# A minibinder against a methyltransferase DNA-binding domain

The starting design is a 66-residue minibinder that rests its second and third helices against a methylated-DNA-[protein]-cysteine S-methyltransferase DNA binding domain-containing protein from Lactobacillaceae. All structures and binding outcomes here come from computation, and none from experiment.

Target sequence: MKKIFWDEVKFHKVKFYFTVTPAGINFINNPNTGISNIYNFYPKLDAEFKLGDTTTKPYRKELAQYLSGKRTTFDLPVDIDEDADTQRIYQLIQQIPYGTTTNLIDFCKQHELDTKQVKKAILTNPLIIWIPTHRIVGIDYAASYRKVADLNYYLIQLEQSNY

Starting binder sequence: NDADGGGDITKIEALKIMAKAFPKLSKKAIKSIYKQFMGETEDDAEVTPKEFDMLMEQARAEAAAQ

This is the structural model for those sequences.
């Protein structure tokens, strides 16, 4: 059984919950979801969840600095349990510079990637904000994802105002 | 990602069980724990056994800290 610590970061009146494993941060909740939504991304996860302590504090600090516009990159380890193709997609997305965006079609052409596979990786990103899928635009979100789309737009504006 | 439905309970049932198991916690505290882990859900939303275990573990920790 894996031990996972959870914590919150506050941004204005909105809270984000995140989880940290011994190897790094692996999950941040999408709007309207809670910590248990981690099982939608890691359905075979066998873990005990505990409120964060010294393990989560550095990650909370980096998230707070990013949300306040004072940080452009994240320096702490990531522990995403994904297949090699999905991990490569996220690595390429992380190369998109802070304060910039590219559209889904151009990103996929540039990297010779399948559009459906990239869209799936973006829509199932377990670690929003930290893996900057918001920097890929041109995704037609269903109406039920309005708060996710609003968050992405906010993050784009945040980055552009501090670029 | 739900179980087959045989072990799931509703939000309302989960809140009632939590309140009965942890009488030191206020209704507000129990609802807050639920929202942290489940997010915004309807009253008839299903809670899987793994999700309910998370809720009970957090409620136990908060009750012990009272």
């Amino acid at each position: 059984m894996k031990k996972i610590f959870w914590d919150e970061v506050k941004f204005h009146k909105v809270k984000f919950y995140f989880t940290v494993t011994p190897a790094g941060i692996n999950f941040i909740n999408n709007p309207n979801t809670g910590i248990s939504n981690i099982y939608n991304f890691y359905p075979k996860l066998d873990a005990e969840f505990k409120l964060g302590d010294t393990t989560t504090k550095p990650y909370r600090k980096e998230l707070a600095q990013y949300l306040s516009g004072k940080r452009t990159t994240f320096d702490l380890p990531v522990d995403i349990d994904e297949d090699a193709d999905t991990q490569r997609i996220y690595q390429l997305i992380q190369q998109i510079p802070y304060g910039t965006t590219t559209n889904l079609i151009d990103f996929c052409k540039q990297h010779e990637l399948d559009t459906k596979q990239v869209k799936k990786a973006i829509l199932t990103n377990p670690l929003i904000i930290w893996i900057p899928t918001h920097r890929i635009v041109g995704i037609d979100y269903a109406a039920s994802y309005r708060k996710v789309a609003d968050l992405n737009y906010y993050l784009i504006q945040l980055e552009q105002s501090n670029y | 990602n739900d179980a087959d439905g045989g072990g799931d309970i509703t939000k309302i049932e989960a809140l009632k069980i939590m309140a009965k198991a942890f009488p030191k916690l206020s209704k507000k505290a129990i609802k807050s724990i639920y929202k942290q882990f489940m997010g915004e859900t309807e009253d008839d939303a299903e809670v899987t056994p793994k999700e309910f275990d998370m809720l009970m573990e957090q409620a136990r920790a908060e009750a012990a800290a009272q």

At the end of the binder's second helix, Q36 lies against target Y17 and F37 against target W6 and I35. Their backbones hydrogen-bond to the target's I35–S36 segment, and binder E40, in the next loop, pairs its backbone with that of target N32.

In the binder's third helix, K50 and E51 meet target Y39 and S36 respectively, M54 sits among target I35, S36, Y39 and F49, and E57 is close to target E48. Each trial changes the running best, which at first is this design.

## The second helix and the N-terminus

Is the binder change Q36->E likely to harm binding?

Yes, it is predicted to be harmful and is dropped. The glutamine lies against target Y17 and makes a backbone hydrogen bond with I35, whereas the glutamate variant cannot be placed reliably. The two side chains are nearly the same shape, so the new negative charge, near target E8, is a plausible cause.

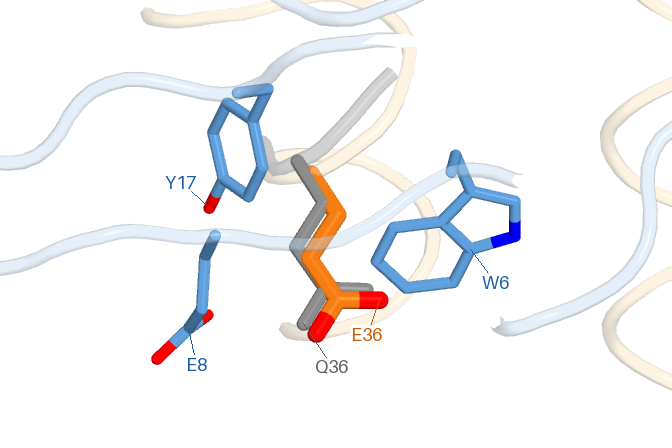
Binder Q36->E is shown with target W6, E8 and Y17, with the old side chain in gray, the new one in orange and target residues in blue. In every panel, a dashed line is a polar contact in that particular model; the text follows the consensus of the predictions, so the two can differ.

Say we put N1->D into the binder. Is the prediction a gain, a loss or no real change in binding?

A predicted loss, so N1 stays. This terminal asparagine has no lasting contact with the target. The aspartate only grazes target P43, and binder Q36 picks up packing against target W6. These contacts do not explain the decline.

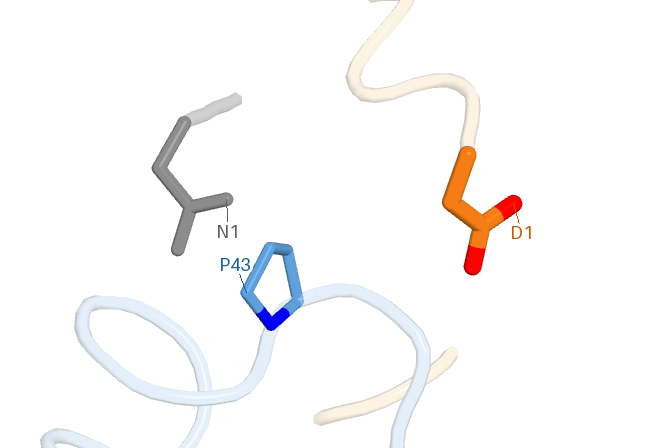
Binder N1->D is shown near target P43, with the old binder laid onto the new pose.

## The third helix and its neighbors

True or false: M54->S strengthens predicted binding.

False; predicted binding is essentially unchanged, and M54 is kept. The methionine packs against target I35, S36, Y39 and F49, while the serine keeps the F49 contact and hydrogen-bonds to Y39. Binder F37 leaves target W6 and gains contacts with S36, Y39 and F49, and binder E40 loses its backbone bond to target N32. The phenylalanine appears to fill the vacated space, which may offset the losses.

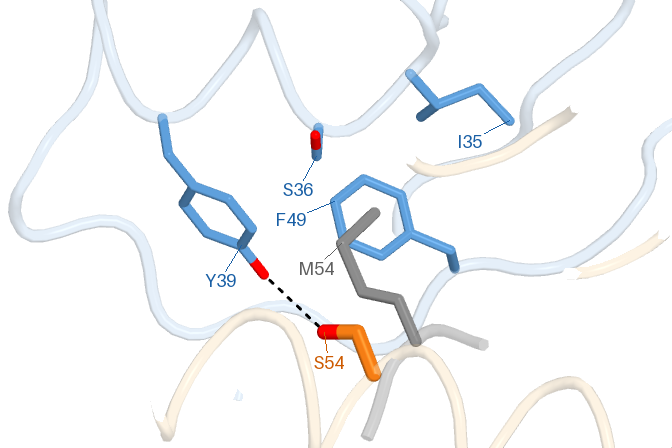
Binder M54->S is shown with target I35, S36, Y39 and F49.

Following Q58->M, how does the binder compare with the running best?

It is predicted to bind worse and is set aside. Binder Q58, in the third helix, only brushes target W6, yet with methionine there is no dependable model of the complex. Losing the polar amide may matter, but so light a contact says little about why.

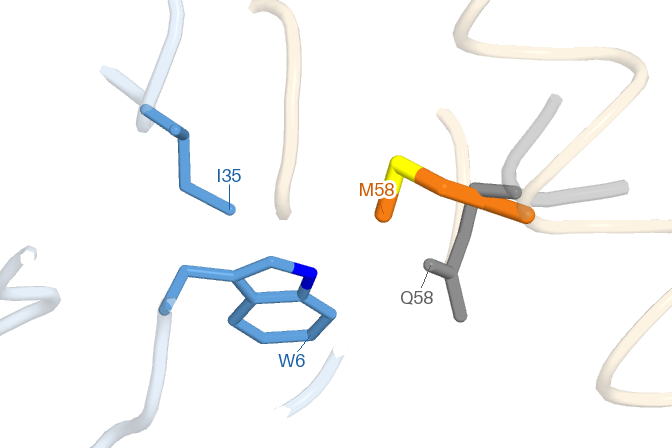
Binder Q58->M is shown with target W6 and I35.

Across a panel of designs, would you expect E57->W to make the binder stick better?

No, predicted binding stays roughly where it was, and E57 remains. The change removes a negative charge close to target E48, but the tryptophan finds no consistent contact of its own. That pairing of like charges seems to cost little.

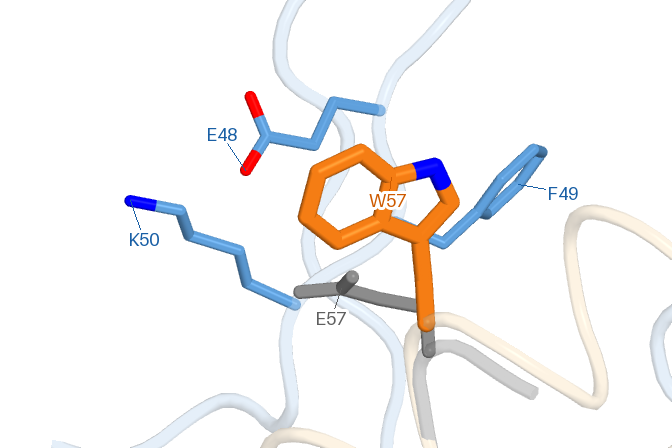
Binder E57->W is shown with target E48, F49 and K50.

Which better describes the variant with F37->L, E57->Y and Q58->L: a stronger predicted binder than the running best, or a weaker one?

A much weaker one in the prediction, and it is discarded. The changes replace the ring lying on target W6 and I35, the acid near target E48 and the amide beside W6. No reliable pose emerges. Position 57 has already tolerated an aromatic residue, so suspicion leans toward the leucines, though no single change can be blamed.

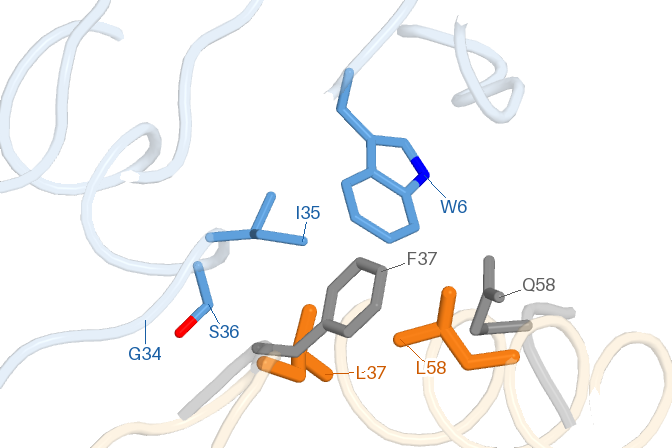
Binder F37->L and Q58->L are shown with target W6, G34, I35 and S36.

Is M54->W likely to harm binding?

Yes, the predicted harm is large, so methionine stays. It fits among target I35, S36, Y39 and F49, while the tryptophan variant has no trustworthy placement. Since the small serine is tolerated, the likely problem is a bulky, rigid ring in a limited space.

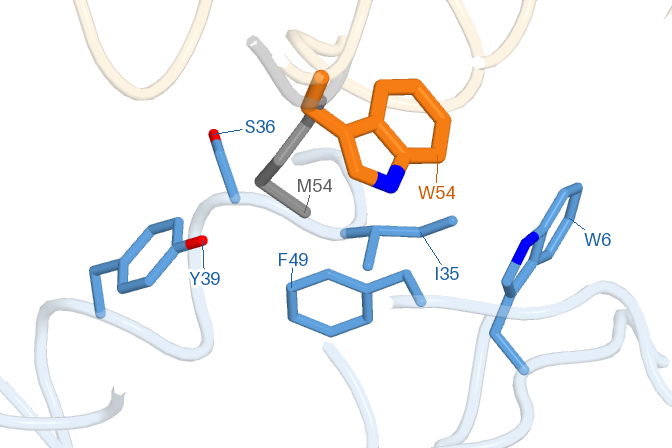
Binder M54->W is shown with target W6, I35, S36, Y39 and F49.

Suppose we introduce K50->R. Should we expect a gain, a loss or no real change?

A predicted gain, and this becomes the running best. Both side chains lie against target Y39, but the lysine hydrogen-bonds to the backbone of target L45 and the arginine to that of P43. Arginine's flat guanidinium group, with its several hydrogen-bond donors, may better suit an aromatic ring beside an exposed loop backbone.

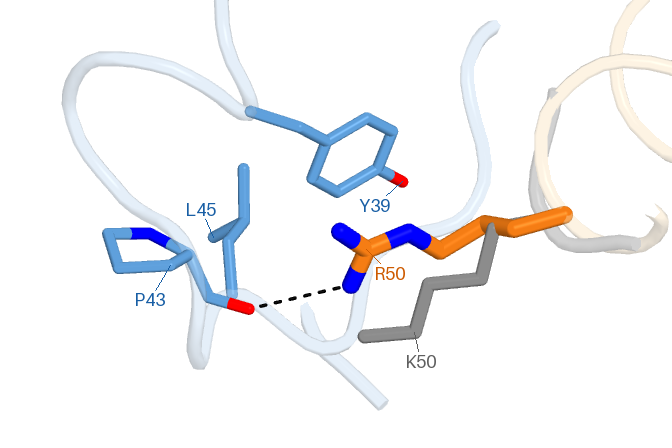
Binder K50->R is shown with target Y39, P43 and L45.

## The second helix, the loop and the third helix

True or false: F37->M strengthens predicted binding.

True, predicted binding improves, and M37 is carried forward with R50. Methionine keeps the phenylalanine's packing on target W6 and I35 and its backbone hydrogen bonds to I35 and S36. Elsewhere, binder E57 now packs against target E48, and binder Q58 hydrogen-bonds to the backbone of target F49. A flexible hydrophobic side chain may let the third helix settle closer.

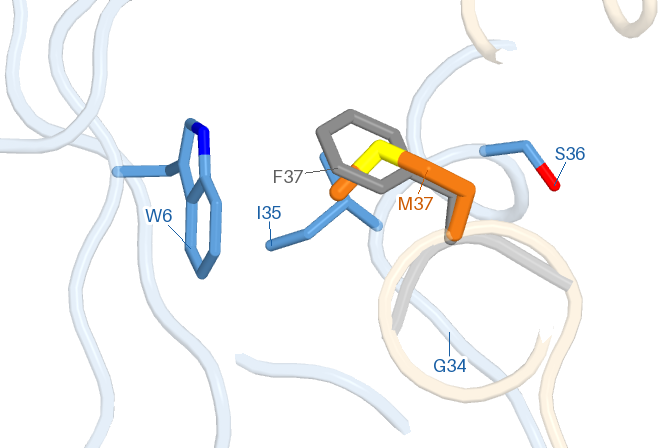
Binder F37->M is shown with target W6, G34, I35 and S36.

After E40->D, E51->W and E57->L, how does the binder compare with the running best?

It is predicted to bind far worse, and none of the three is kept. Beforehand, binder E40 packs and pairs backbones with target N32, E51 rests on target S36, and E57 lies against target E48. Afterward the complex cannot be modelled with confidence. Tryptophan might crowd the area around S36, but this trial does not isolate it.

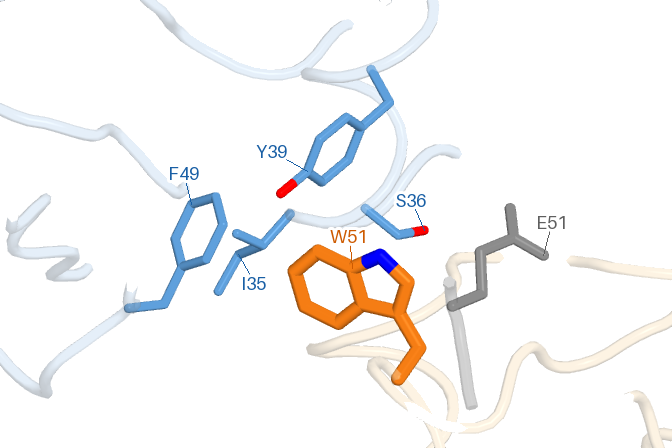
Binder E51->W is shown with target I35, S36, Y39 and F49.

Would you expect S32->K, M38->V and E40->P together to make the binder stick better?

Yes, they improve predicted binding, and all three join the running best. Binder position 32, in the second helix, makes no lasting target contact before or after. M38 only skims target N32, T33, G34 and S36, whereas V38 forms a backbone hydrogen bond with G34. P40 still packs on target N32 but gives up the backbone bond, and binder E51 gains a hydrogen bond to target S36. Valine and proline both restrict backbone motion and may steady this turn, though the credit belongs to the set.

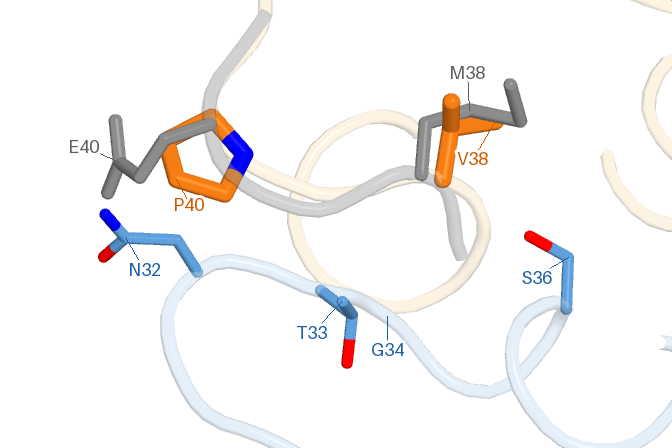
Binder M38->V and E40->P are shown with target N32, T33, G34 and S36.

Is the variant with Q36->R and V38->M predicted to be stronger than the running best, or weaker?

Weaker, by the prediction, so Q36 and V38 stay. Arginine keeps the glutamine's contacts, which now include target W6 as well as Y17, and adds packing on I35. Restoring methionine, however, loses the backbone bond to target G34, and binder E51 loses its hydrogen bond to target S36. This fits a useful role for valine, although the arginine could also contribute to the loss.

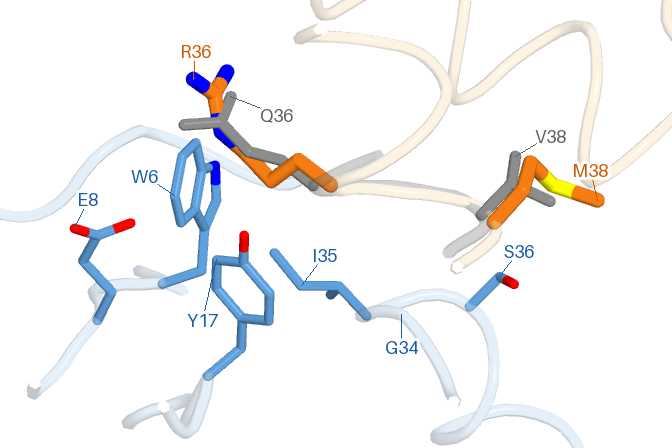
Binder Q36->R and V38->M are shown with target W6, E8, Y17, G34, I35 and S36.

Are P40->I, E51->M and E57->Q together likely to harm binding?

No, they are predicted to be neutral, and the running best stands. Isoleucine keeps the packing on target N32 and restores the backbone bond to it. Glutamine removes the like charge near target E48 and lightly touches E48 and F49. On the other side, M51 gives up the hydrogen bond to target S36 and hardly meets that residue, and binder Q58 loses its bonds to target W6 and F49. The gains and losses may cancel.

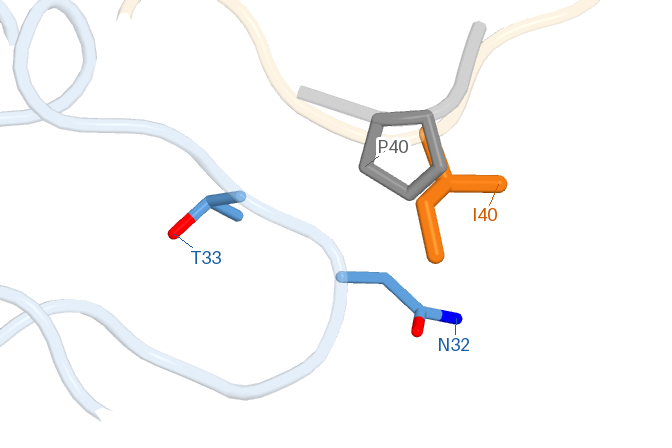
Binder P40->I is shown with target N32 and T33.

Say we add E46->K and D53->K. Is the predicted result a gain, a loss or no real change?

A predicted gain, and both lysines are carried forward. Neither binder E46, in the loop, nor D53, in the third helix, has a stable target contact. K46 has none either, and K53 just reaches target M1. Direct contacts do not explain the result. Swapping two acids for two bases may improve longer-range electrostatics near acidic target residues such as E48.

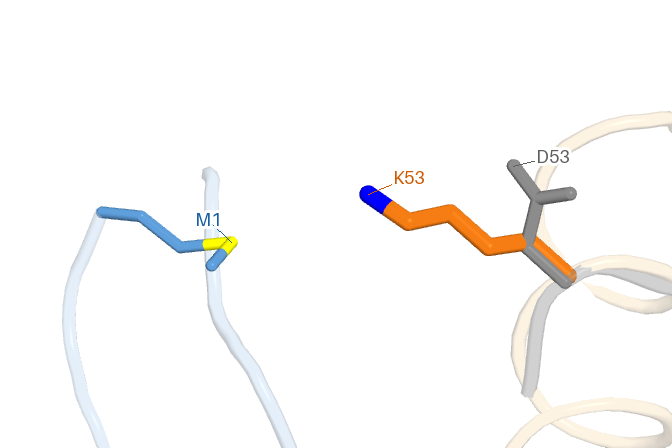
Binder D53->K is shown with target M1.

## Around target W6

True or false: M37->A strengthens predicted binding.

False; predicted binding gets much weaker, and M37 is retained. Alanine preserves the backbone hydrogen bonds to target I35 and S36 but loses the packing on W6 and I35. Binder Q36 also loses contact with W6, and binder Q58 trades its hydrogen bonds to target W6 and F49 for simple packing on W6. Backbone pairing evidently needs the support of a side chain that fills this hydrophobic space.

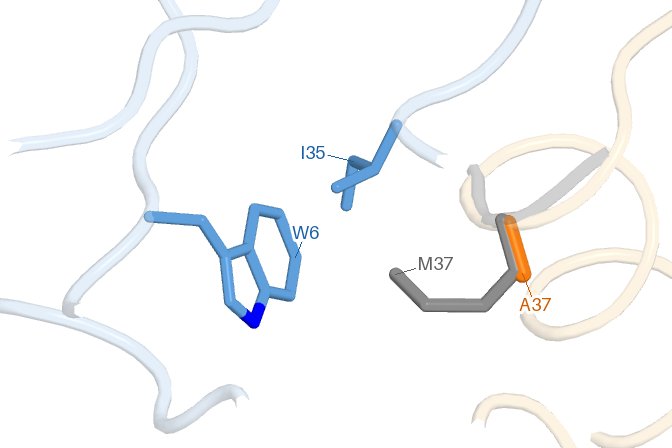
Binder M37->A is shown with target W6 and I35.

Following Q58->V, how does the binder compare with the running best?

It is predicted to bind worse, so glutamine stays. Q58 hydrogen-bonds to target W6 and the backbone of F49, while the short, nonpolar valine makes no consistent contact. Methionine also fares worse here, which suggests that the polar amide matters and length alone is not enough.

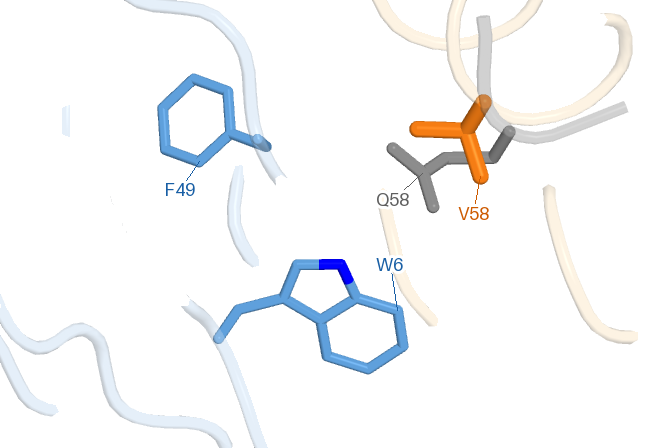
Binder Q58->V is shown with target W6 and F49.

Would you expect Q36->E, M37->N and G39->A to make the binder stick better?

No, they make predicted binding far worse and are dropped. Binder Q36 and M37 pack around target W6, Y17 and I35, and the loop residue G39 lightly touches target T33 and G34. The variant has no reliable pose. Glutamate at 36 is unfavorable by itself in the starting design, and a short, polar asparagine probably suits the hydrophobic site poorly, but each change's share is unknown.

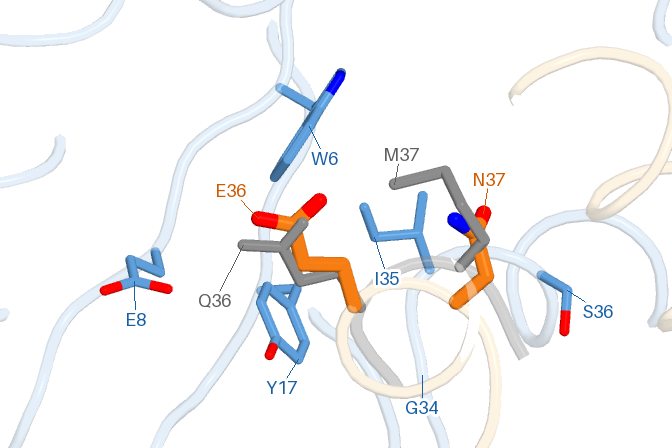
Binder Q36->E and M37->N are shown with target W6, E8, Y17, G34, I35 and S36.

## The whole interface

The best design overall carries S32->K, F37->M, M38->V, E40->P, E46->K, K50->R and D53->K. It is predicted to bind far better than the starting design, and its interface is modelled with confidence.

Final binder sequence: NDADGGGDITKIEALKIMAKAFPKLSKKAIKKIYKQMVGPTEDDAKVTPREFKMLMEQARAEAAAQ

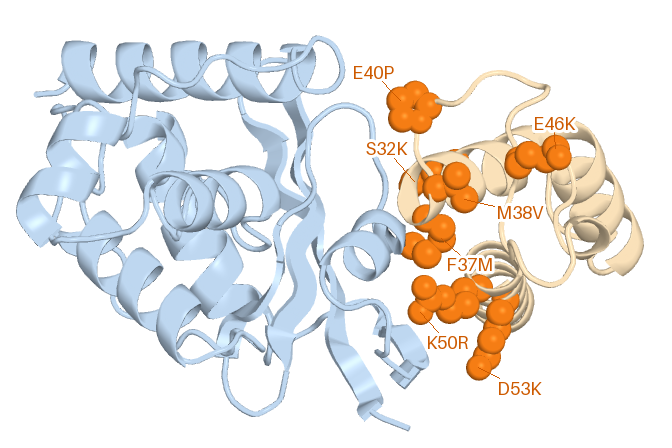
The whole final complex is shown with the target in pale blue, the binder in pale orange and the side chains that differ from the start as orange spheres.

## What this target wants

The predictions favor a binder whose positions 36 to 38 pair their backbone with target G34, I35 and S36. Position 37 needs a substantial hydrophobic side chain against target W6 and I35, with methionine preferred to phenylalanine. Neutral glutamine suits position 36, beside target W6 and Y17. Valine at 38 and proline at 40 are favored as part of a group of changes.

Along the binder's third helix, the predictions favor arginine at 50 for target Y39 and the P43 backbone, and glutamine at 58 for target W6 and the F49 backbone. E51 bonds to target S36, and M54 fills the space among target I35, S36, Y39 and F49, although serine is tolerated there in the starting design. Position 57 appears permissive, and lysines at 46 and 53 help as a pair.

The predictions argue against glutamate at binder position 36, alanine at 37, tryptophan at 54, nonpolar replacements at 58 and aspartate at the N-terminus.